The target is ribosome-binding factor A from the Patescibacteria group, possibly a single domain of it: MSRMEQVNELLRGELANLISREITLDNGLITIIYVKCSPNLNQATVGISVLPETMSGTALRALRKHSSGFSGILKKKISLKFIPKFRWVVDSQERYAVEIDNAINEINKRDD

The starting binder is a nanobody: EVQLVESGGGLVQAGGSLRLSCVASGITISNRQMAWYRQPPGNERDWVATINGRITAYADSVKGRFTVSRDNAKNTLYLQMNSLEPEDTATYYCWDQANRIWGQGTLVTVSS

In silico complex, binder last:
């Protein structure tokens, strides 16, 4: 696993911990799909899935509101020299497990 | 007084199953965001699963093996753990997001 992949996985786990602890949606949930840091570690794109998808706008607002707080917590918790700025995006590319003809769970459907 | 009490932990061989319970008092858990975390020996707490209403989400490491559910009549949150691996060894905690309360934890040890 490359150094960048190790950083991406570290941040994915830590953000999952923070989102689960700090954010509540009314009848909704946020799941992290991926983290991709820029090569210079100044920015990280965080792809999320929101269930139900109609809560996507609300989820993004909540994540953006909490971003600086998350960064503050992570600065104290993990050994990275700098915590990247988080850019939150809804990941519409979570594909159906497309070779399965009939097994689409209602919670796996995604829109932009 | 709001209190969460976990139970159901114990020693189990790899491949086995356990069901953890988290009994709540002082609050009603129906339709609340509740979560399970685990703390492996010598490590920090990591998110395992969340339930909010009928919607559930799981950490990648447990997806397909663990199921979170609740029984509103018993005011109890459950974690059904199947196909247990030694890496699942941890103290498991339930978390109530609204009151920001942890339970005392229940120890699960998975032997190889």
């Amino acid at each position: 696993m490359s150094r960048m992949e190790q950083v991406n996985e570290l941040l994915r786990g830590e953000l999952a911990n923070l989102i689960s602890r700090e954010i509540t949606l009314d009848n909704g949930l946020i799941t992290i799909i991926y983290v991709k840091c820029s090569p210079n570690l100044n920015q990280a794109t965080v792809g999320i899935s929101v269930l139900p998808e109609t809560m996507s706008g609300t989820a993004l607002r909540a994540l953006r509101k909490h971003s600086s707080g998350f960064s503050g917590i992570l600065k104290k918790k993990i050994s990275l020299k700098f915590i990247p700025k988080f850019r939150w995006v809804v990941d519409s590319q979570e594909r159906y497990a497309v070779e399965i003809d009939n097994a689409i769970n209602e919670i796996n459907k995604r829109d932009d | 007084e709001v209190q969460l009490v976990e139970s159901g932990g114990g020693l189990v061989q790899a491949g086995g199953s356990l069901r953890l319970s988290c009994v709540a008092s002082g609050i009603t858990i129906s339709n609340r965001q509740m979560a399970w975390y685990r703390q492996p020996p010598g490590n920090e707490r990591d998110w395992v699963a969340t339930i909010n209403g009928r919607i559930t989400a799981y950490a990648d490491s447990v997806k397909g093996r663990f199921t979170v559910s609740r029984d509103n009549a018993k005011n109890t949150l459950y974690l059904q753990m199947n196909s247990l691996e030694p890496e699942d060894t941890a103290t498991y905690y339930c978390w109530d997001q609204a009151n920001r309360i942890w339970g005392q934890g229940t120890l699960v040890t998975v032997s190889s």

Residues are numbered sequentially along each chain, not by an antibody scheme. Every structure and binding effect here comes from computation rather than measurement.

The site centers on a target helix carrying R12, A16, N17, S20, R21 and E22, followed by a loop that leads into a strand at L29. The nanobody lays framework residues Y37, W47 and W102 against the helix, while its E44 and D60 form salt bridges with target K77 and R12. Its CDR1 and CDR2 loops reach the target's loop and strand, and CDR3 meets the end of the helix. Each design edits the working design, meaning the best so far.

If the binder carries Q33I/T56V, does its predicted binding get stronger? No, it weakens. In CDR1, Q33 hydrogen-bonds to the backbone of target S20 and I23 and rests against T24, while T56 in CDR2 only grazes target L29. The variant has no reliable pose. Isoleucine's side chain cannot make glutamine's hydrogen bonds, a plausible cost, though the two edits are not separated.

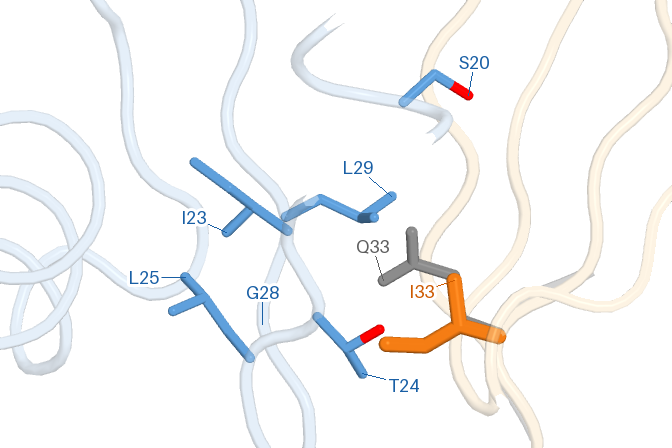
Q33I overlaid near target S20, I23 and T24, with the old side chain gray, the new one orange and target residues blue. Throughout, dashed lines are the polar contacts of just the one model drawn; the text follows the consensus of the predictions, so the two can differ.

Is the R100P variant preferred over the working design? No, the working design is predicted to bind better. R100 in CDR3 forms a salt bridge with target E22. Proline removes the charge and constrains the backbone, and either could explain why the variant finds no convincing placement.

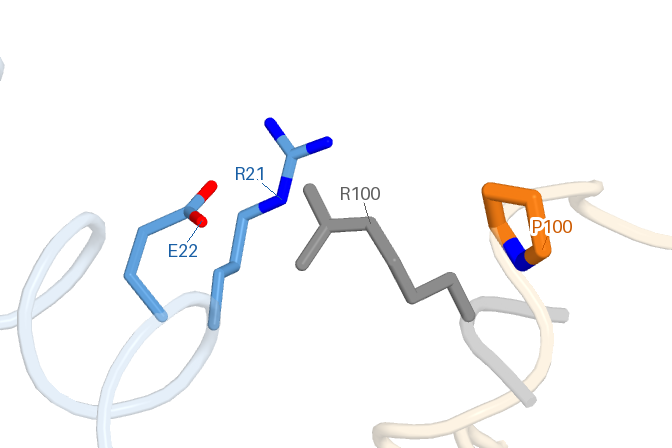
R100P overlaid beside target R21 and E22.

True or false: N52Q/T56I strengthens predicted binding. False; it gets weaker. N52 in CDR2 hydrogen-bonds to the backbone of target L25 and G28 and lies against L29, which T56 hardly reaches. The new pose is uncertain. Glutamine keeps the amide but holds it one carbon farther out, perhaps too far for that loop, although T56I may contribute too.

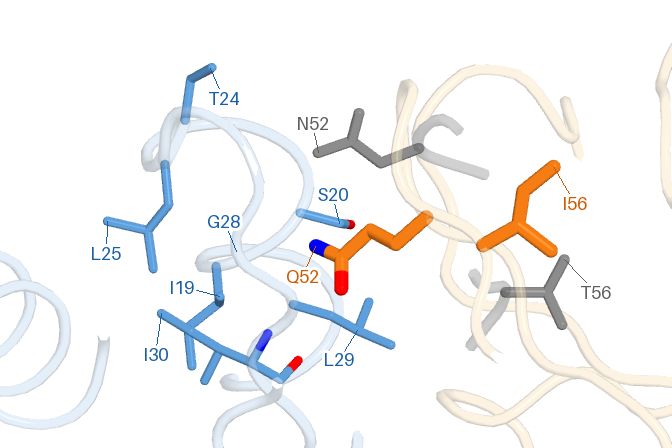
N52Q/T56I with target L25, G28 and L29.

Does T50A/Q97E strengthen or weaken the modelled complex? It weakens it, leaving no dependable pose. T50 in CDR2 hydrogen-bonds to target S20 and touches L29, while Q97 in CDR3 bonds to the backbone of target R21 and E22. Alanine lacks the hydroxyl, and glutamate replaces a hydrogen-bond donor with a negative charge near E22. Either could be responsible.

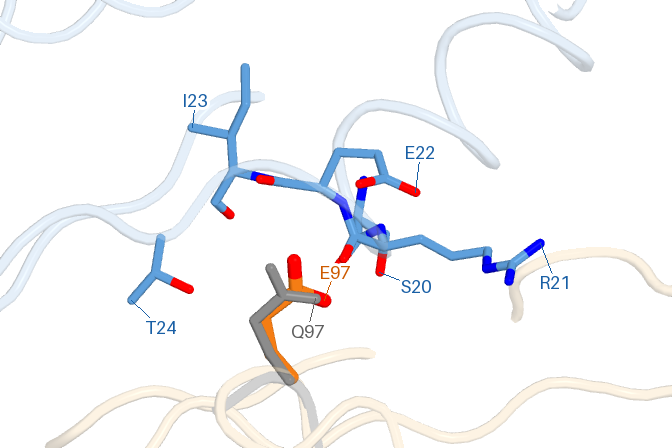
Q97E overlaid among target S20, R21 and E22.

Would you expect T56V/Q97T to help the binder engage the target? Yes, it is predicted to help greatly, and this becomes the working design. The shorter T97 trades glutamine's bonds to the backbone of target R21 and E22 for one to the backbone of S20, and nestles against E22 and T24.

The pose shifts, and CDR2 picks up another stretch of the target. Where T56 only brushed L29, V56 makes a backbone-to-backbone hydrogen bond with target V98 and leans on I100. Binder R54 gains a backbone bond to target I100 and a salt bridge with D101, and binder A57 meets target A97. This broader interface probably explains the gain.

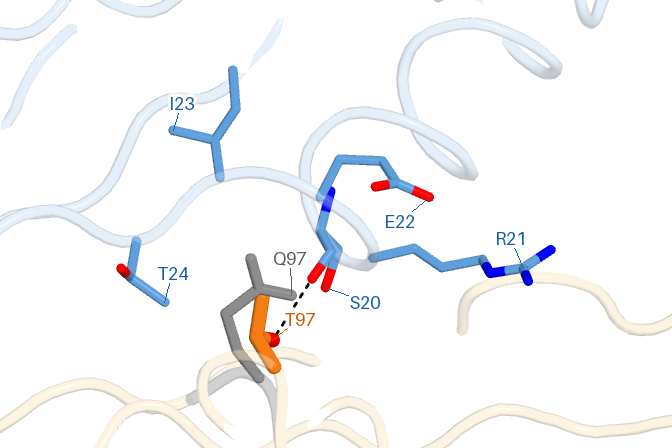
Q97T beside target S20, E22 and T24, with the earlier binder superimposed.

If the binder now carries N52Q/T97H, does its predicted grip tighten? No, it becomes much weaker, and the pose cannot be trusted. Both edits enlarge residues that bond to the target's backbone, N52 at L25 and G28 and T97 at S20. A longer amide and an imidazole ring may be unable to reproduce those short-range fits.

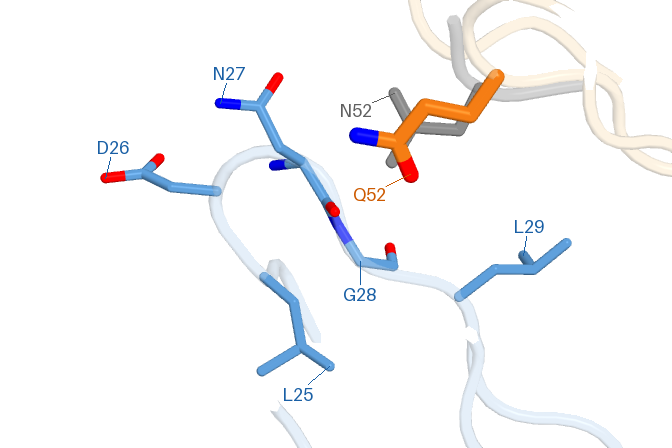
N52Q beside target L25, G28 and L29.

Does the R54S/I55G variant have the edge over the working design? No, its predicted binding is far poorer, with no clear pose. In CDR2, R54 forms salt bridges with target E99 and D101 alongside its backbone bond to I100, and I55 sits against target L29 and L51. Serine drops the charge, while glycine removes the hydrophobic side chain and may loosen the loop.

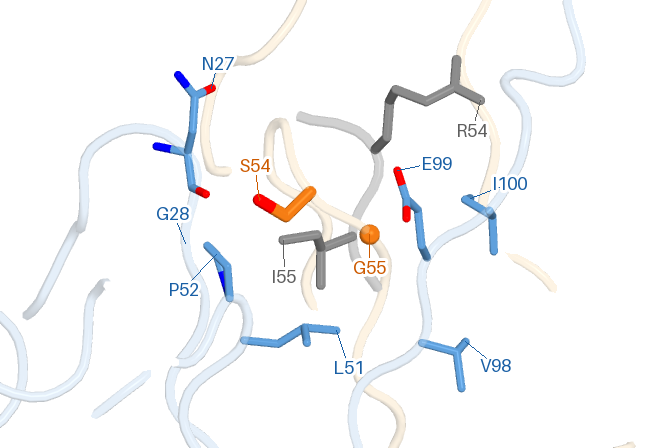
R54S/I55G overlaid near target L51, E99 and I100.

True or false: N52W/I55V improves the modelled binding. False; it falls sharply, and no firm placement emerges. Tryptophan puts a large ring where asparagine bonded to the target loop at L25 and G28. Valine trims the side chain that covered target L29 and L51. Crowding, lost packing or both could be at work.

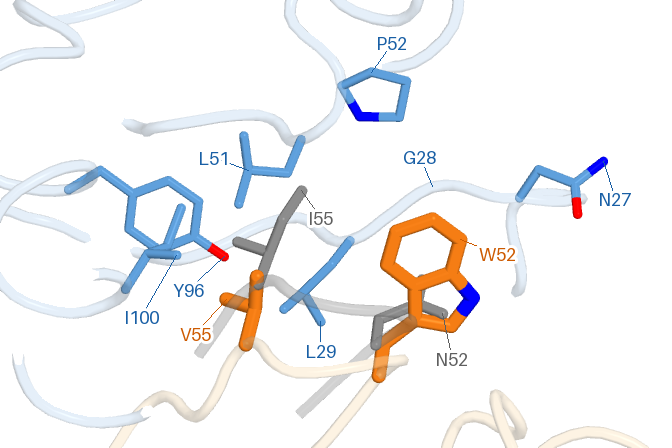
N52W/I55V near target G28, L29 and L51.

Does R32K strengthen or weaken the predicted complex? It strengthens it, and the edit is carried forward. Neither arginine nor lysine at this CDR1 position keeps steady contact with the target. Elsewhere, Q33's bond to target S20, N52's packing on L29 and R54's salt bridge with D101 actually drop out, so the contacts do not explain the gain.

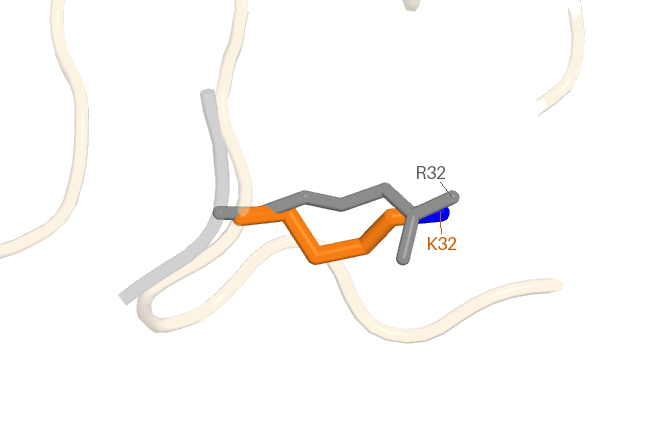
R32K, with no target residue close enough to draw.

Should T50D help the binder engage the target? No, it is predicted to hinder it severely, and the pose becomes unreliable. Threonine offers a hydroxyl to target S20 and nonpolar surface to L29. Aspartate can accept a hydrogen bond, but it likely pays heavily for burying a charge beside leucine.

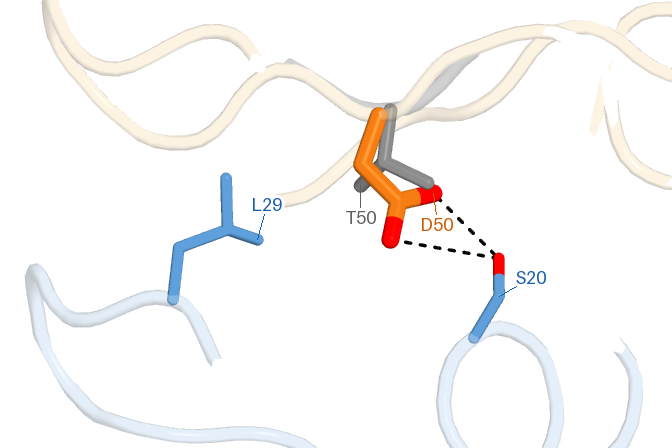
T50D with target S20 and L29.

If the binder carries M34I/Y58N, does its computed binding get stronger? Yes, it does, and both edits join the working design. Position 34 in CDR1 and position 58 in CDR2 have no lasting target contact before or after. An indirect effect on loop shape is possible, but the contacts give no reason, and neither edit can be credited alone.

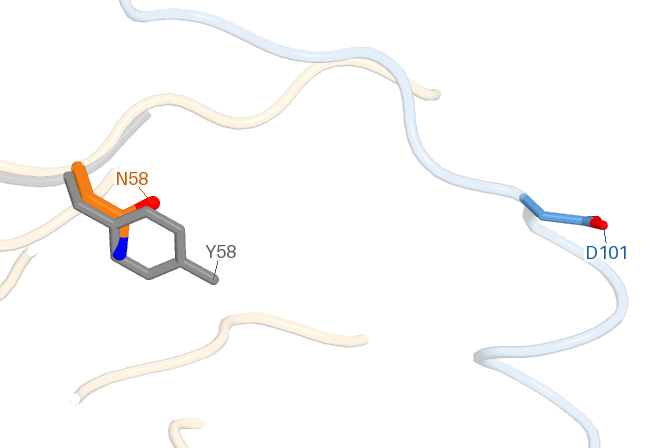
Y58N with target D101 nearby.

Is the R100F variant favored over the working design? No, the working design is predicted to bind far better. Phenylalanine cannot replace arginine's salt bridge with target E22, and the variant has no settled pose. Unlike proline, it puts no special constraint on the backbone, so the two losses together point toward the missing charge.

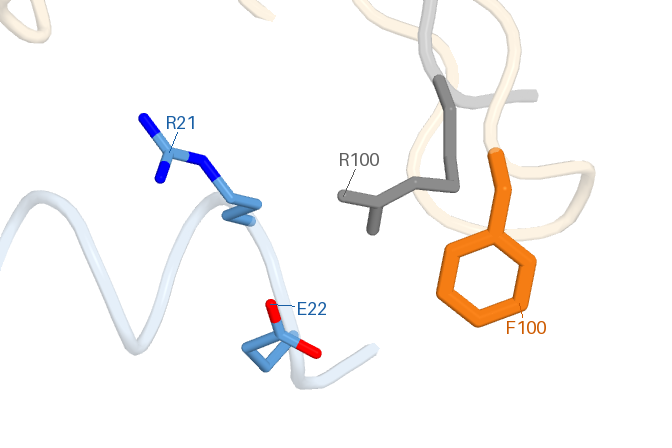
R100F beside target R21 and E22.

True or false: T50P/R54L strengthens the modelled interaction. False; it weakens greatly, with no credible pose. Proline removes T50's hydroxyl from target S20 and may distort the binder's own strand. Leucine could in principle keep R54's backbone bond to target I100, but it takes a positive charge away from an acidic neighborhood.

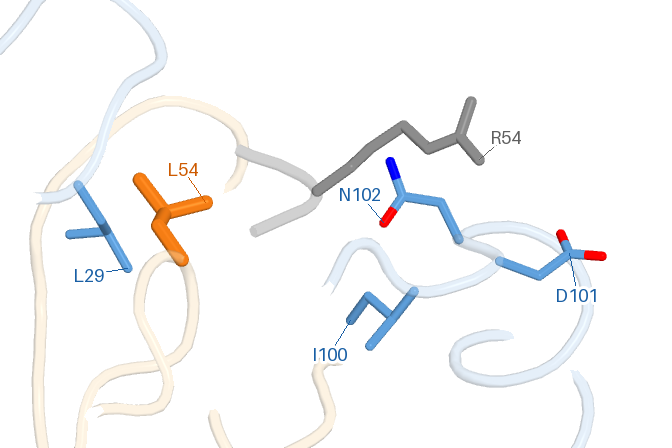
R54L overlaid near target I100, D101 and N102.

Does V56T strengthen or weaken predicted binding? It does neither, so the working design keeps valine. The similarly shaped threonine retains the backbone bond to target V98 and the packing against I100, while binder T97 adds a contact with R21. Since this undoes half of T56V/Q97T at no evident cost, Q97T probably drove that earlier gain.

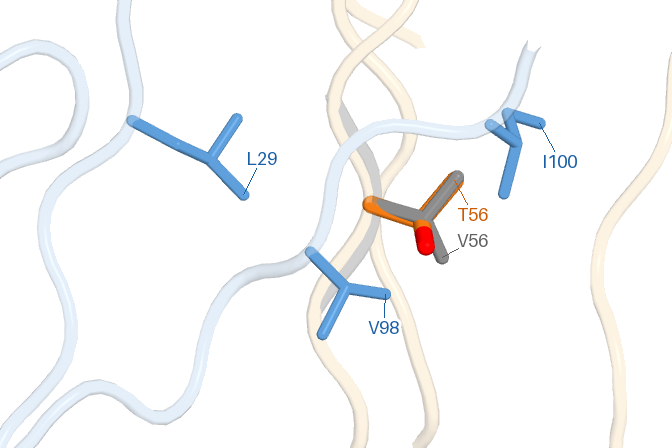
V56T with target V98 and I100.

Would you expect V56L/T97L to help engagement? No, the prediction is that it hinders it. L56 preserves valine's contacts with target V98 and I100. L97 spreads across target R21, E22, I23 and T24 but loses threonine's bond to the S20 backbone. Although binder Q33 gains a hydrogen bond to T24, the result suggests that wider packing does not make up for that hydroxyl.

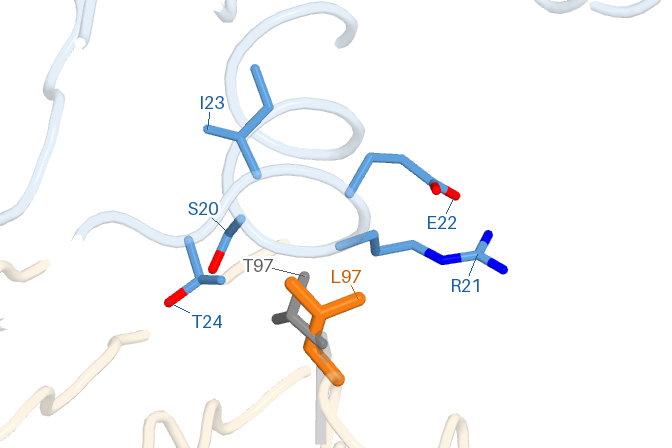
T97L among target S20 through T24.

If the binder carries T50L/R54W, is it predicted to hold on more tightly? No, much less tightly. L50 still touches target L29 but cannot bond to S20, and W54 exchanges the backbone bond to target I100 for packing against I107. The pose moves, giving binder Y37 a hydrogen bond to S20 and bringing I55 and A57 against G28 and L29. However, Y37 loses its packing on N17 and S20, and W47 on A16, so the larger side chains may be unseating the framework from the helix.

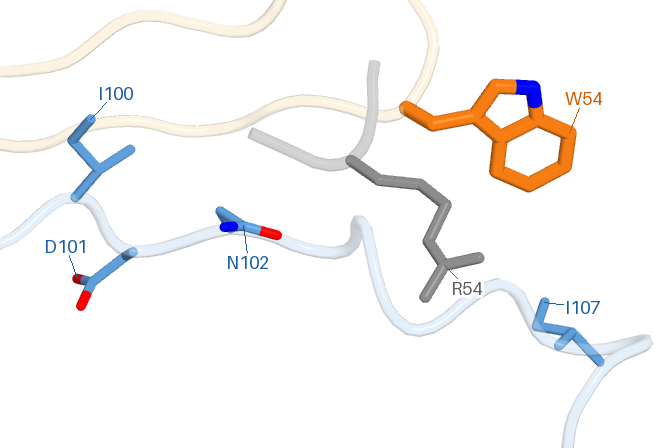
R54W near target I100, D101 and I107.

Is the N52Y/A57N variant preferred over the working design? No, its predicted binding is far weaker. Y52 gives up the bonds to target L25 and G28 for one to the N27 backbone, lying along N27, G28 and L29. N57 leaves target A97 and bonds to T31. In the shifted pose, binder R100 gains a bond to the E22 backbone, but Y37 loses its packing on N17 and S20, and W47 its backbone bond to N17. Again, new contacts seem to come at the expense of those on the helix.

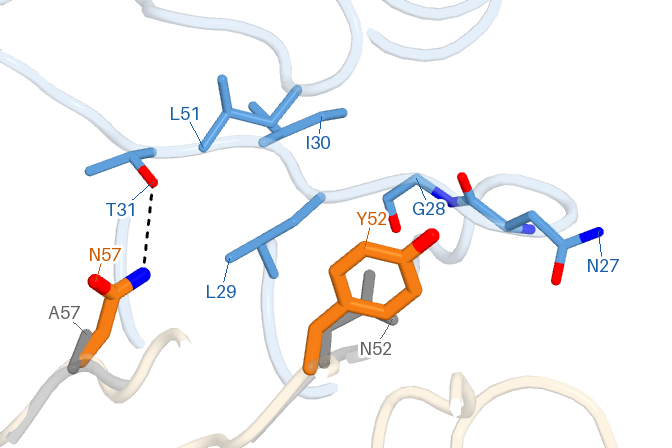
N52Y/A57N near target N27, G28, L29 and T31, with the earlier binder superimposed.

The best design overall carries R32K/M34I/T56V/Y58N/Q97T. It has a confidently modelled interface and is predicted to bind far better than the start: EVQLVESGGGLVQAGGSLRLSCVASGITISNKQIAWYRQPPGNERDWVATINGRIVANADSVKGRFTVSRDNAKNTLYLQMNSLEPEDTATYYCWDTANRIWGQGTLVTVSS

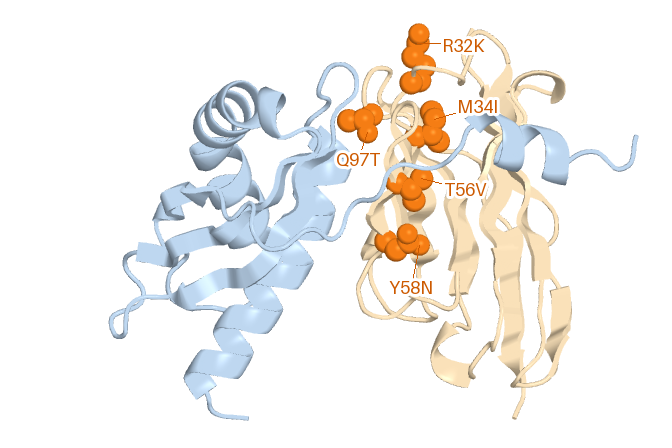
The final complex, with the target pale blue, the binder pale orange and the changed side chains as orange spheres.

The predictions favor a binder that seats aromatic Y37, W47, W95 and W102 on the target helix from A16 to R21, flanked by salt bridges from E44 and D60, though none of these residues was varied. Around the helix end and the following loop, they favor precisely sized polar side chains on the binder: threonine at 50 and 97 for target S20, asparagine at 52 for the L25 and G28 backbone, and glutamine at 33 for the S20 and I23 backbone. Binder position 100 appears to need a positive charge facing target E22.

In CDR2, the models favor isoleucine at 55 against target L29 and L51, and backbone pairing of R54 and residue 56 with target I100 and V98, where valine and threonine serve equally well at 56. Much of this evidence comes from paired edits, so single-position preferences remain inferences. The predictions argue against an acid at binder position 50, losing the charge at 100, and bulky replacements at 50, 52, 54 or 97, even when these create new contacts.